# Mutations at the interface between a minibinder and RsfS

A tryptophan on a β-strand of the ribosomal silencing factor RsfS from Bacteroidia marks the site addressed by this 94-residue helical minibinder. The site also includes acidic strand residues, a phenylalanine-bearing loop and a helical stretch rich in aromatic side chains. All structures and binding effects described here are computed predictions, and none has been measured.

Target sequence: MLKTEQVVNKIIEALEDNKAHRIVKIDLRKIENCFCSFFVICHGTSGTHIAGLTDAVEEKVREDLDERPFHIEGLNAAQWVVVDYGDIVVHIFEKELRDYYQLEDFWADAQITEIAGEPEMLTYSGYHTTNGTN

Starting binder: MSEVRKRIYEVAEKIKDLPSEFLRFVAEVAKKIVKGEIPSEELEKDLERLLDILELIAESKSNAFARVALGYIKRFVEMGVLPKEDYEELLKIR

The predicted pose of the binder on its target:
């Protein structure tokens, strides 16, 4: 397993353990002229939850893999935090901003994997299928 | 739309004074985008999102939000608003 993939898996583990919602991994490696290999996108339920998710990712990746992010941005407002590991960029949103920016749509031609996370309260026709659809 | 374009130009001018070459190049490319013709309503919504990201860049003064702006810039290149060379130059200094 490549080191980058080990870091991605550890990030996702930290997010799952701390109840992040709708964790998505976007594999960008086949995209021509792309600036990184992976996005990880999720959302939390409050500024406190978003800050906690950020801390959990940073701590677990450091403790288990001795890796540190180059940059962490947005932590003061805790509405959209970006944790930049260089080749991996983690986005931890509040739900409203995730829906506004729709980063997944930019990369629709990439391989996108949704990991089981904390279920959303659905307000429209679709179920959020946490484990059933990949 | 002239209001979003004017604001992008104003925010880009604030970013121009920052010490980061990468951030300054992102700002210059954003100014080129607003001078261009925007061919669709969906791409005009992306211009609004780009403005919001530029404001985050100006506030944070760091490269993390600028990496998000690269996604929008790439889309503008794909839709013919911006030459591919401008995006490729940004990739060299990111």
């Amino acid at each position: 397993m490549l080191k980058t993939e080990q870091v991605v898996n550890k990030i996702i583990e930290a997010l799952e353990d701390n109840k992040a919602h709708r964790i998505v991994k976007i594999d960008l490696r086949k995209i021509e002229n792309c600036f990184c290999s992976f996005f990880v996108i999720c959302h939390g339920t409050s500024g406190t939850h978003i800050a906690g998710l950020t801390d959990a990712v940073e701590e677990k990746v450091r403790e288990d893999l001795d890796e540190r992010p180059f940059h962490i941005e947005g932590l003061n407002a805790a509405q959209w935090v970006v944790v930049d590991y260089g080749d991996i960029v983690v986005h931890i949103f509040e739900k409203e901003l995730r829906d506004y920016y729709q980063l997944e749509d930019f990369w629709a031609d990439a391989q996108i994997t949704e990991i089981a996370g904390e279920p959303e309260m659905l307000t429209y026709s679709g179920y959020h299928t946490t484990n059933g659809t990949n | 739309m002239s209001e979003v374009r004017k604001r992008i130009y104003e925010v880009a001018e604030k970013i121009k004074d920052l010490p980061s070459e990468f951030l300054r190049f992102v700002a210059e490319v954003a100014k080129k985008i607003v001078k261009g013709e925007i061919p669709s309503e969906e791409l005009e919504k992306d211009l609004e999102r780009l403005l919001d990201i530029l404001e985050l860049i100006a506030e944070s003064k760091s490269n993390a939000f600028a990496r998000v702006a690269l996604g929008y810039i790439k889309r503008f290149v794909e839709m013919g608003v911006l030459p591919k060379e401008d995006y490729e130059e940004l990739l060299k200094i990111r």

Initially, binder helix 3 lies against target Trp80, Tyr100 and Tyr101. Helix 4 crosses target Glu73, Trp80, Val82 and Asp84 and extends to Phe106 and Trp107, while helix 5 meets the target loop at Asn33 and Phe35. Each mutant is made from, and compared with, the best binder so far, called the template.

## 1. D46N+N63Y

D46N+N63Y is expected to enhance affinity and becomes the template. In helix 3, Asp46 only grazes target Phe106, whereas Asn46 rests against it, perhaps because a neutral amide suits an aromatic neighbor better than a carboxylate does. Position 63, in helix 4, has no persistent contact before or after.

Elsewhere, binder Arg67 gains contact with target Phe35, and binder Lys74 leaves target Trp107 for Cys34 and the Glu32 backbone. Neither mutation can be credited alone.

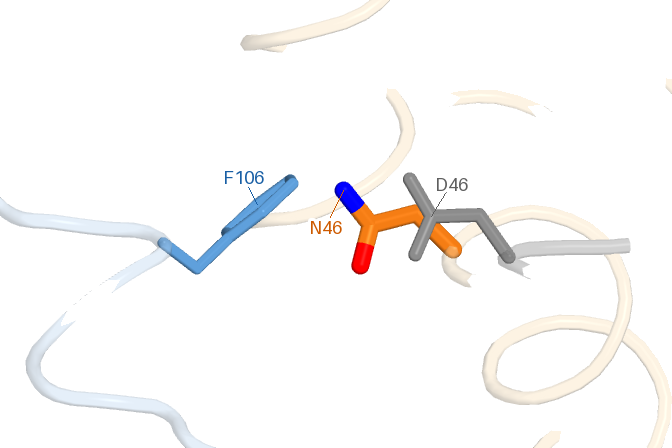
D46N beside target Phe106, with the old side chain in gray, the new one in orange and the target in blue. In every panel, a dashed line is a polar contact in that particular model; only those that persist from model to model count as bonds in the text.

## 2. R49L+D52A

The calculation strongly disfavors R49L+D52A. In the template, Arg49 of helix 3 lies against target Tyr100 and Tyr101 and hydrogen-bonds to Gln102 and the Tyr100 backbone. Binder Asp52 also bonds to Tyr100. Leucine and alanine side chains cannot form these bonds, which may explain why the mutant cannot be placed reliably on the target.

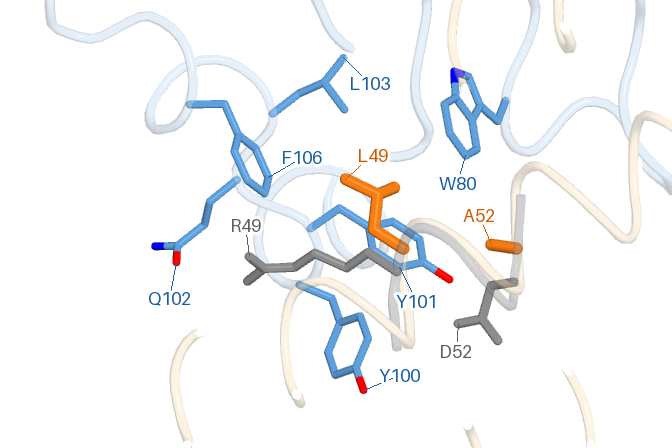
R49L+D52A with target Trp80, Tyr100, Tyr101, Gln102, Leu103 and Phe106.

## 3. K74N

The K74N mutant is expected to be a much weaker binder. Lys74 extends from helix 4 to touch target Cys34 and hydrogen-bond to the Glu32 backbone. With asparagine, the binding mode becomes uncertain. This side chain can still donate hydrogen bonds, but is plausibly too short to span the gap to the loop.

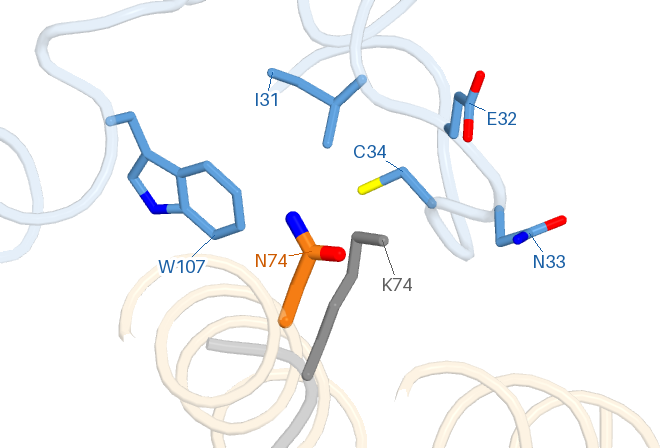
K74N with target Ile31, Glu32, Asn33, Cys34 and Trp107.

## 4. D52P+A64I

D52P+A64I is expected to reduce affinity sharply, and no dependable complex emerges. Proline removes the Asp52 hydrogen bond to target Tyr100 and probably distorts helix 3. In helix 4, Ala64 sits against target Glu73 and Val82, where a branched isoleucine may not fit. Either mutation could be responsible.

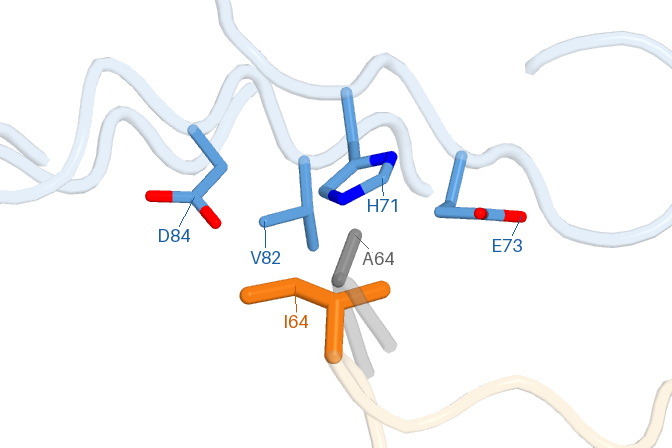
A64I with target His71, Glu73, Val82 and Asp84.

## 5. R49K

R49K is favored by the calculation and is carried forward. Like arginine, Lys49 lies along target Tyr100 and Tyr101 and bonds to the Tyr100 backbone, although the bond to Gln102 disappears. Binder Arg75 gains a hydrogen bond to the target Phe106 backbone, while binder Arg67 loses contact with Phe35. A long chain ending in a donor seems sufficient here, but these exchanges do not clearly explain lysine's advantage.

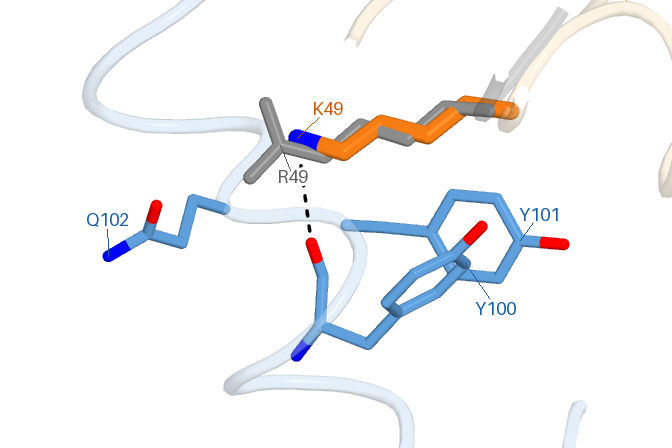
R49K with target Tyr100, Tyr101 and Gln102.

## 6. I53F+L56W

A large loss of affinity is expected for I53F+L56W. Ile53 and Leu56 of helix 3 both cover target Trp80, and Ile53 also touches Tyr101. The mutant has no well-defined placement. Its rings preserve hydrophobic character but together probably overfill the space around the target tryptophan.

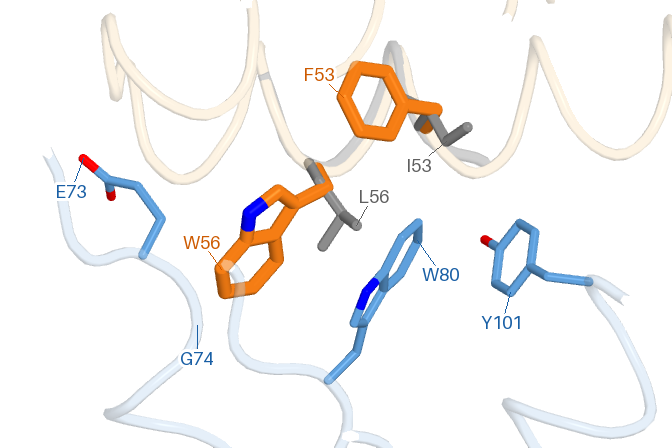
I53F+L56W superimposed on the template pose, with target Glu73, Gly74, Trp80 and Tyr101.

## 7. Y87R

Y87R is strongly disfavored by the calculation. Tyr87, in helix 5, leans on target Asn33 and hydrogen-bonds to the backbone of Asn33 and Phe35, whereas arginine finds no lasting partner. The binder also loses the Lys74 bond to target Glu32 and the Leu91 contact with Phe35.

New contacts from binder Arg67 to target Phe35 and from binder Tyr72 to target Leu103 do not compensate. The rigid phenol appears to help seat the binder on the loop.

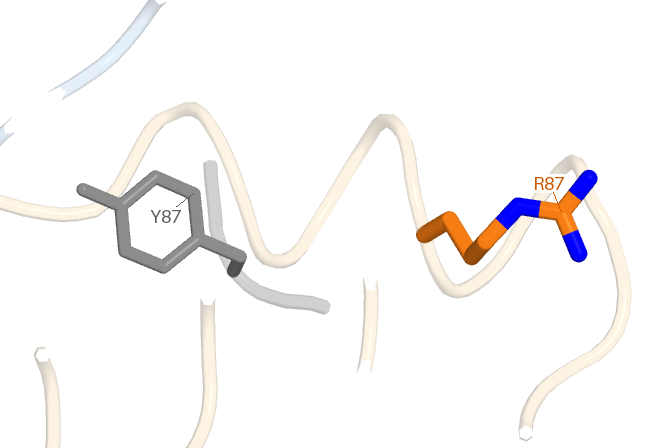
Y87R with the template superimposed on the mutant pose and no target residue near enough to draw.

## 8. N46L+Y87M

N46L+Y87M is expected to give a far weaker binder, whose position on the target is unresolved. In the template, Asn46 touches target Phe106 and Tyr87 bonds to the target loop backbone. Methionine lacks the tyrosine hydroxyl, a likely cause given the Y87R result, although Leu46 may contribute.

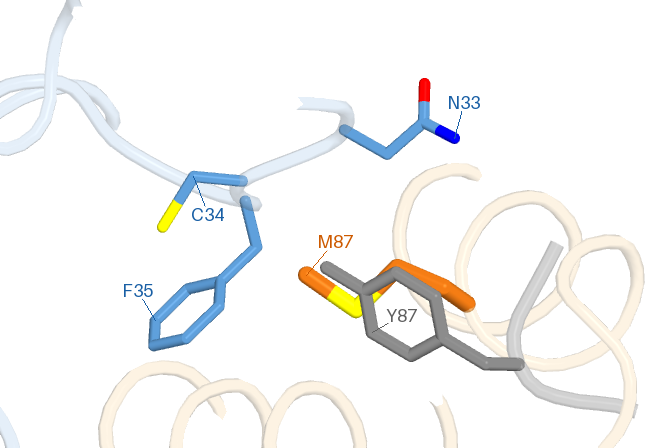
Y87M superimposed on the template pose, with target Asn33, Cys34 and Phe35.

## 9. R5K

R5K is expected to reduce affinity. The mutation preserves a positive charge in helix 1, and neither side chain engages the target consistently. The contacts do not explain this result.

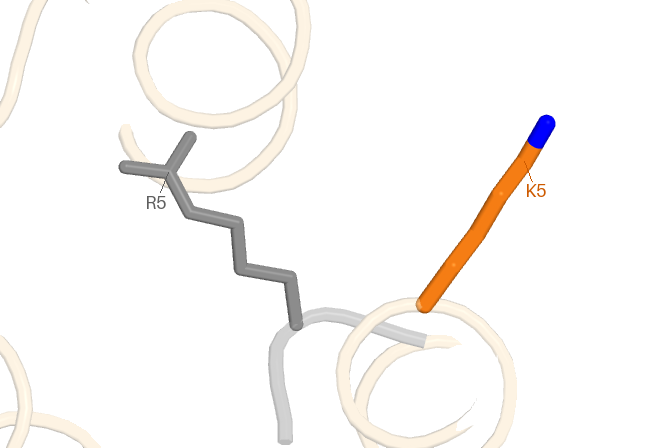
R5K with the template overlaid on the mutant pose and no target residue within drawing range.

## 10. F25R+E55K

The calculation favors F25R+E55K, and both mutations enter the template. Neither position 25 in helix 2 nor position 55 in helix 3 holds a target contact before or after, and binder Asn46 loses its contact with target Phe106. The added positive charge might complement the acidic target at a distance, but no direct interaction accounts for the gain.

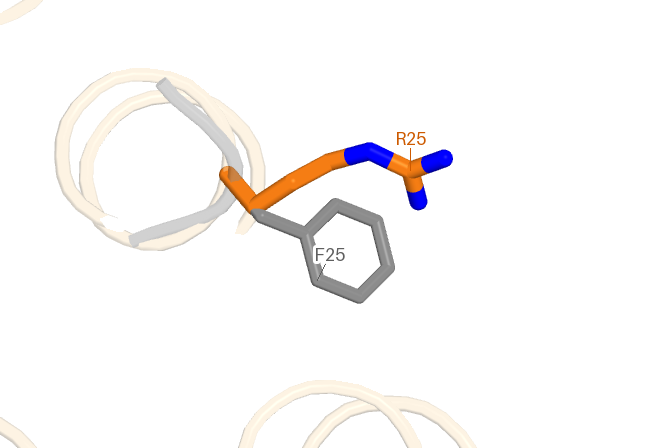
F25R, with no target residue close enough to show.

## 11. K61E+R94Q

The K61E+R94Q mutant is expected to be a stronger binder and replaces the template. Loop position 61 has no stable target partner with either charge. Terminal Arg94 has none in the template either, and Gln94 only brushes target Phe35. Binder Arg67 gains a hydrogen bond to the Phe35 backbone, so the benefit may be indirect. It cannot be assigned to either mutation.

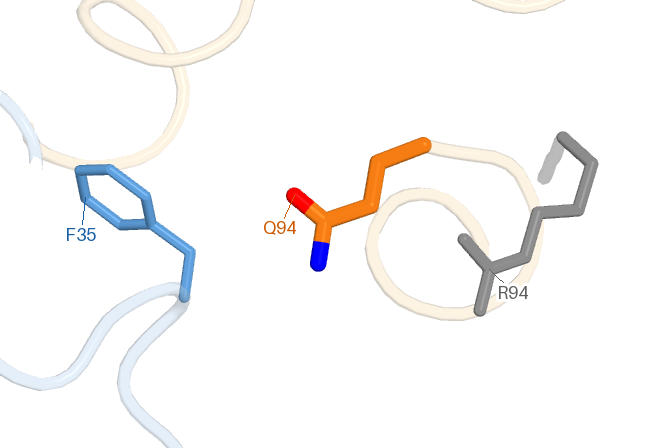
R94Q near target Phe35, with the preceding template overlaid on the mutant pose.

## 12. S62D+L70F

For S62D+L70F, affinity is expected to fall steeply. Ser62, in the loop before helix 4, hydrogen-bonds to target Glu73. Aspartate instead presses a negative charge against that carboxylate. Position 70 in helix 4 touches target Phe35 as either leucine or phenylalanine, and a template hydrogen bond from binder Glu88 to target Asn33 is lost. Repulsion is the likeliest explanation, though a cost from Phe70 cannot be excluded.

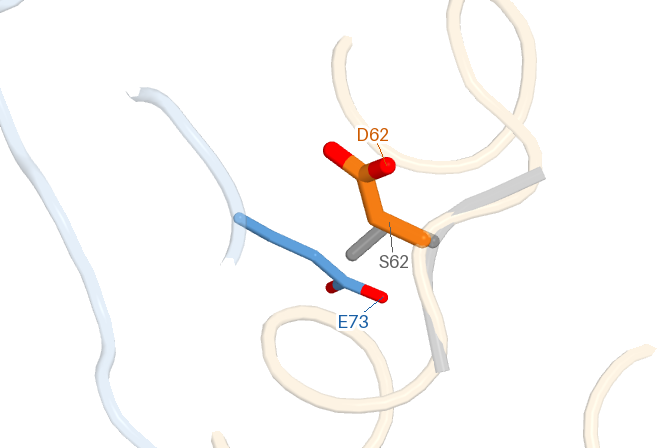
S62D beside target Glu73.

## 13. K74Q

K74Q leaves predicted affinity essentially unchanged, so the template keeps lysine. Gln74 loses the bond to the target Glu32 backbone but retains contact with Cys34 and adds Trp107. Binder Glu78 approaches the like-charged target Asp109, and binder Glu88 loses its bond to Asn33. Glutamine is neutral and one methylene longer than the disfavored asparagine, suggesting that reach matters more than charge.

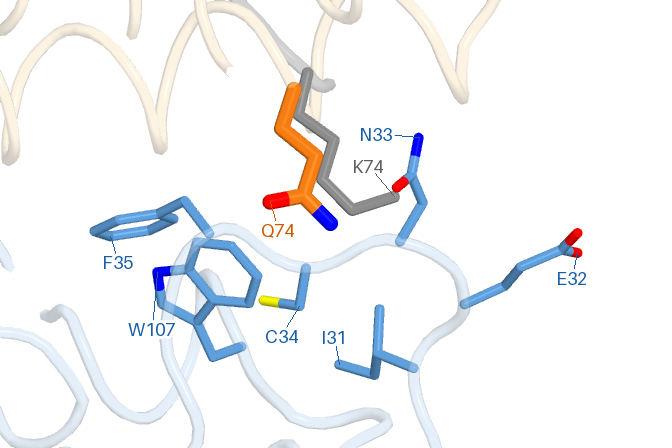
K74Q with target Ile31 through Phe35 and Trp107.

## 14. L70I+R75F

L70I+R75F, both in helix 4, is disfavored by the calculation. Ile70 maintains the contact with target Phe35. Arg75 lies against target Phe106 and Trp107, bonds to the Phe106 backbone and forms a salt bridge with Asp109, whereas Phe75 keeps only the packing against Phe106. Those losses probably dominate, although the mutations are not tested separately.

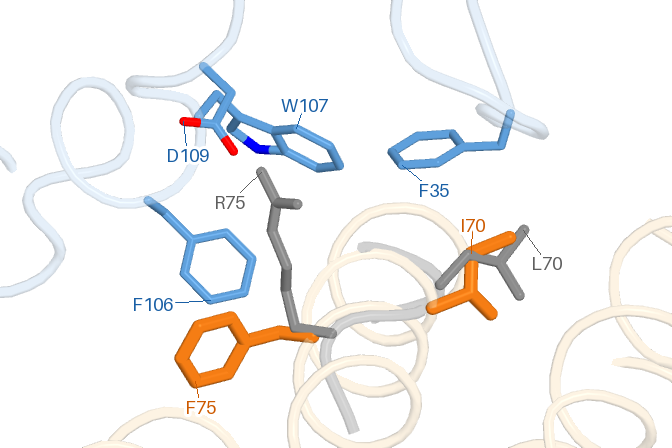
L70I+R75F with target Phe35, Phe106, Trp107 and Asp109.

## 15. S60G+K74Q

The calculation is indifferent to S60G+K74Q, and the template stands. Position 60 in helix 3 has no regular target contact as serine or glycine. Gln74 still touches target Cys34, while the bonds from binder positions 74 and 88 to target Glu32 and Asn33 disappear. Both bonds again appear dispensable.

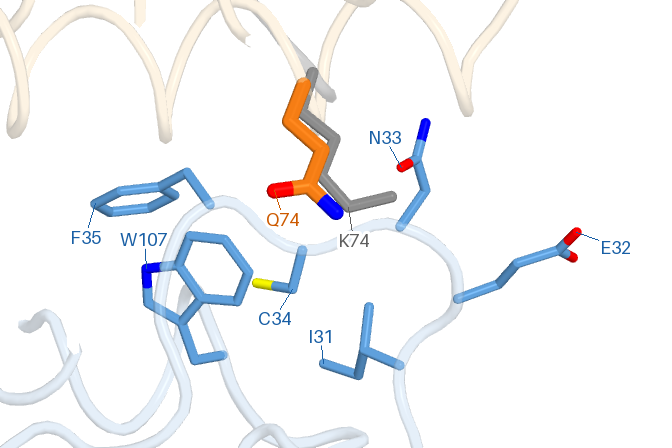
K74Q in this mutant, with target Ile31 through Phe35 and Trp107.

## 16. S20N+K74Q

S20N+K74Q is expected to bind about as well as the template and is not adopted. Neither residue at loop position 20 makes sustained target contact. Here Gln74 keeps the bond to the target Glu32 backbone but not the Cys34 contact, suggesting that either way of reaching the loop is adequate.

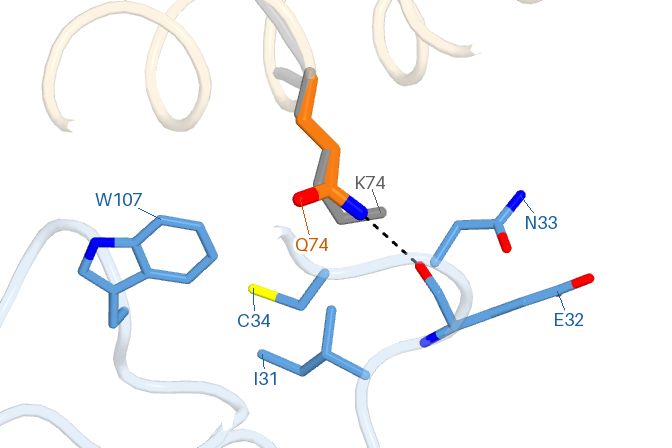
K74Q with target Ile31 through Cys34 and Trp107.

## Final design and preferences of the site

The best design is mutant 11, which carries F25R+D46N+R49K+E55K+K61E+N63Y+R94Q. The calculation strongly favors it over the starting binder, and its interface is predicted with confidence. In this complex, binder Tyr63 rests on target His71, and the binder backbone at positions 63 and 64 hydrogen-bonds to target Glu73.

Final binder: MSEVRKRIYEVAEKIKDLPSEFLRRVAEVAKKIVKGEIPSEELEKNLEKLLDILKLIAESESYAFARVALGYIKRFVEMGVLPKEDYEELLKIQ

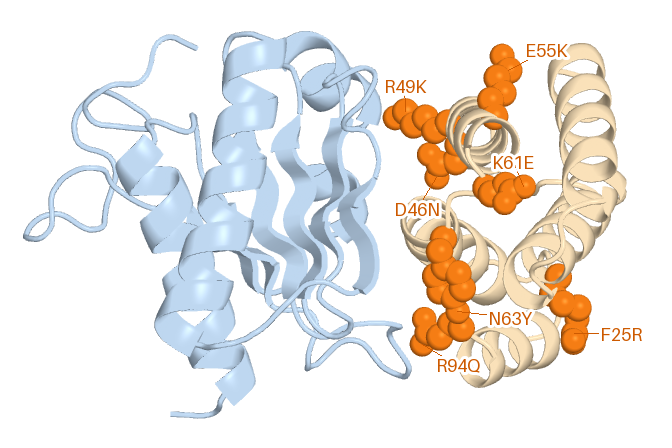
The final complex, with the target in pale blue, the binder in pale orange and side chains that differ from the start as orange spheres.

Over the target strands, the predictions favor a close hydrophobic fit, with binder Ile53, Leu56, Phe65 and Val68 around target Trp80 and a small Ala64 against Val82. The acidic target residues are met by donors: binder Ser62 for Glu73 and binder Arg67 for Asp84.

At the target's aromatic helical stretch, they favor side chains that both pack and hydrogen-bond. Binder Lys49, supported by Asp52, serves target Tyr100, and binder Arg75 serves Phe106, Trp107 and Asp109. At the target loop, they favor binder Tyr87, leucines at 70 and 91 against Phe35, and the reach of lysine or glutamine at 74.

The predictions argue against asparagine at binder position 74 and against replacing Tyr87. On the less direct evidence of double mutants, they also disfavor extra bulk at 53, 56 or 64, proline in helix 3, negative charge at 62, and nonpolar residues at 49, 52 or 75. The favored mutants all leave the central contacts in place and change the binder conservatively or at its periphery.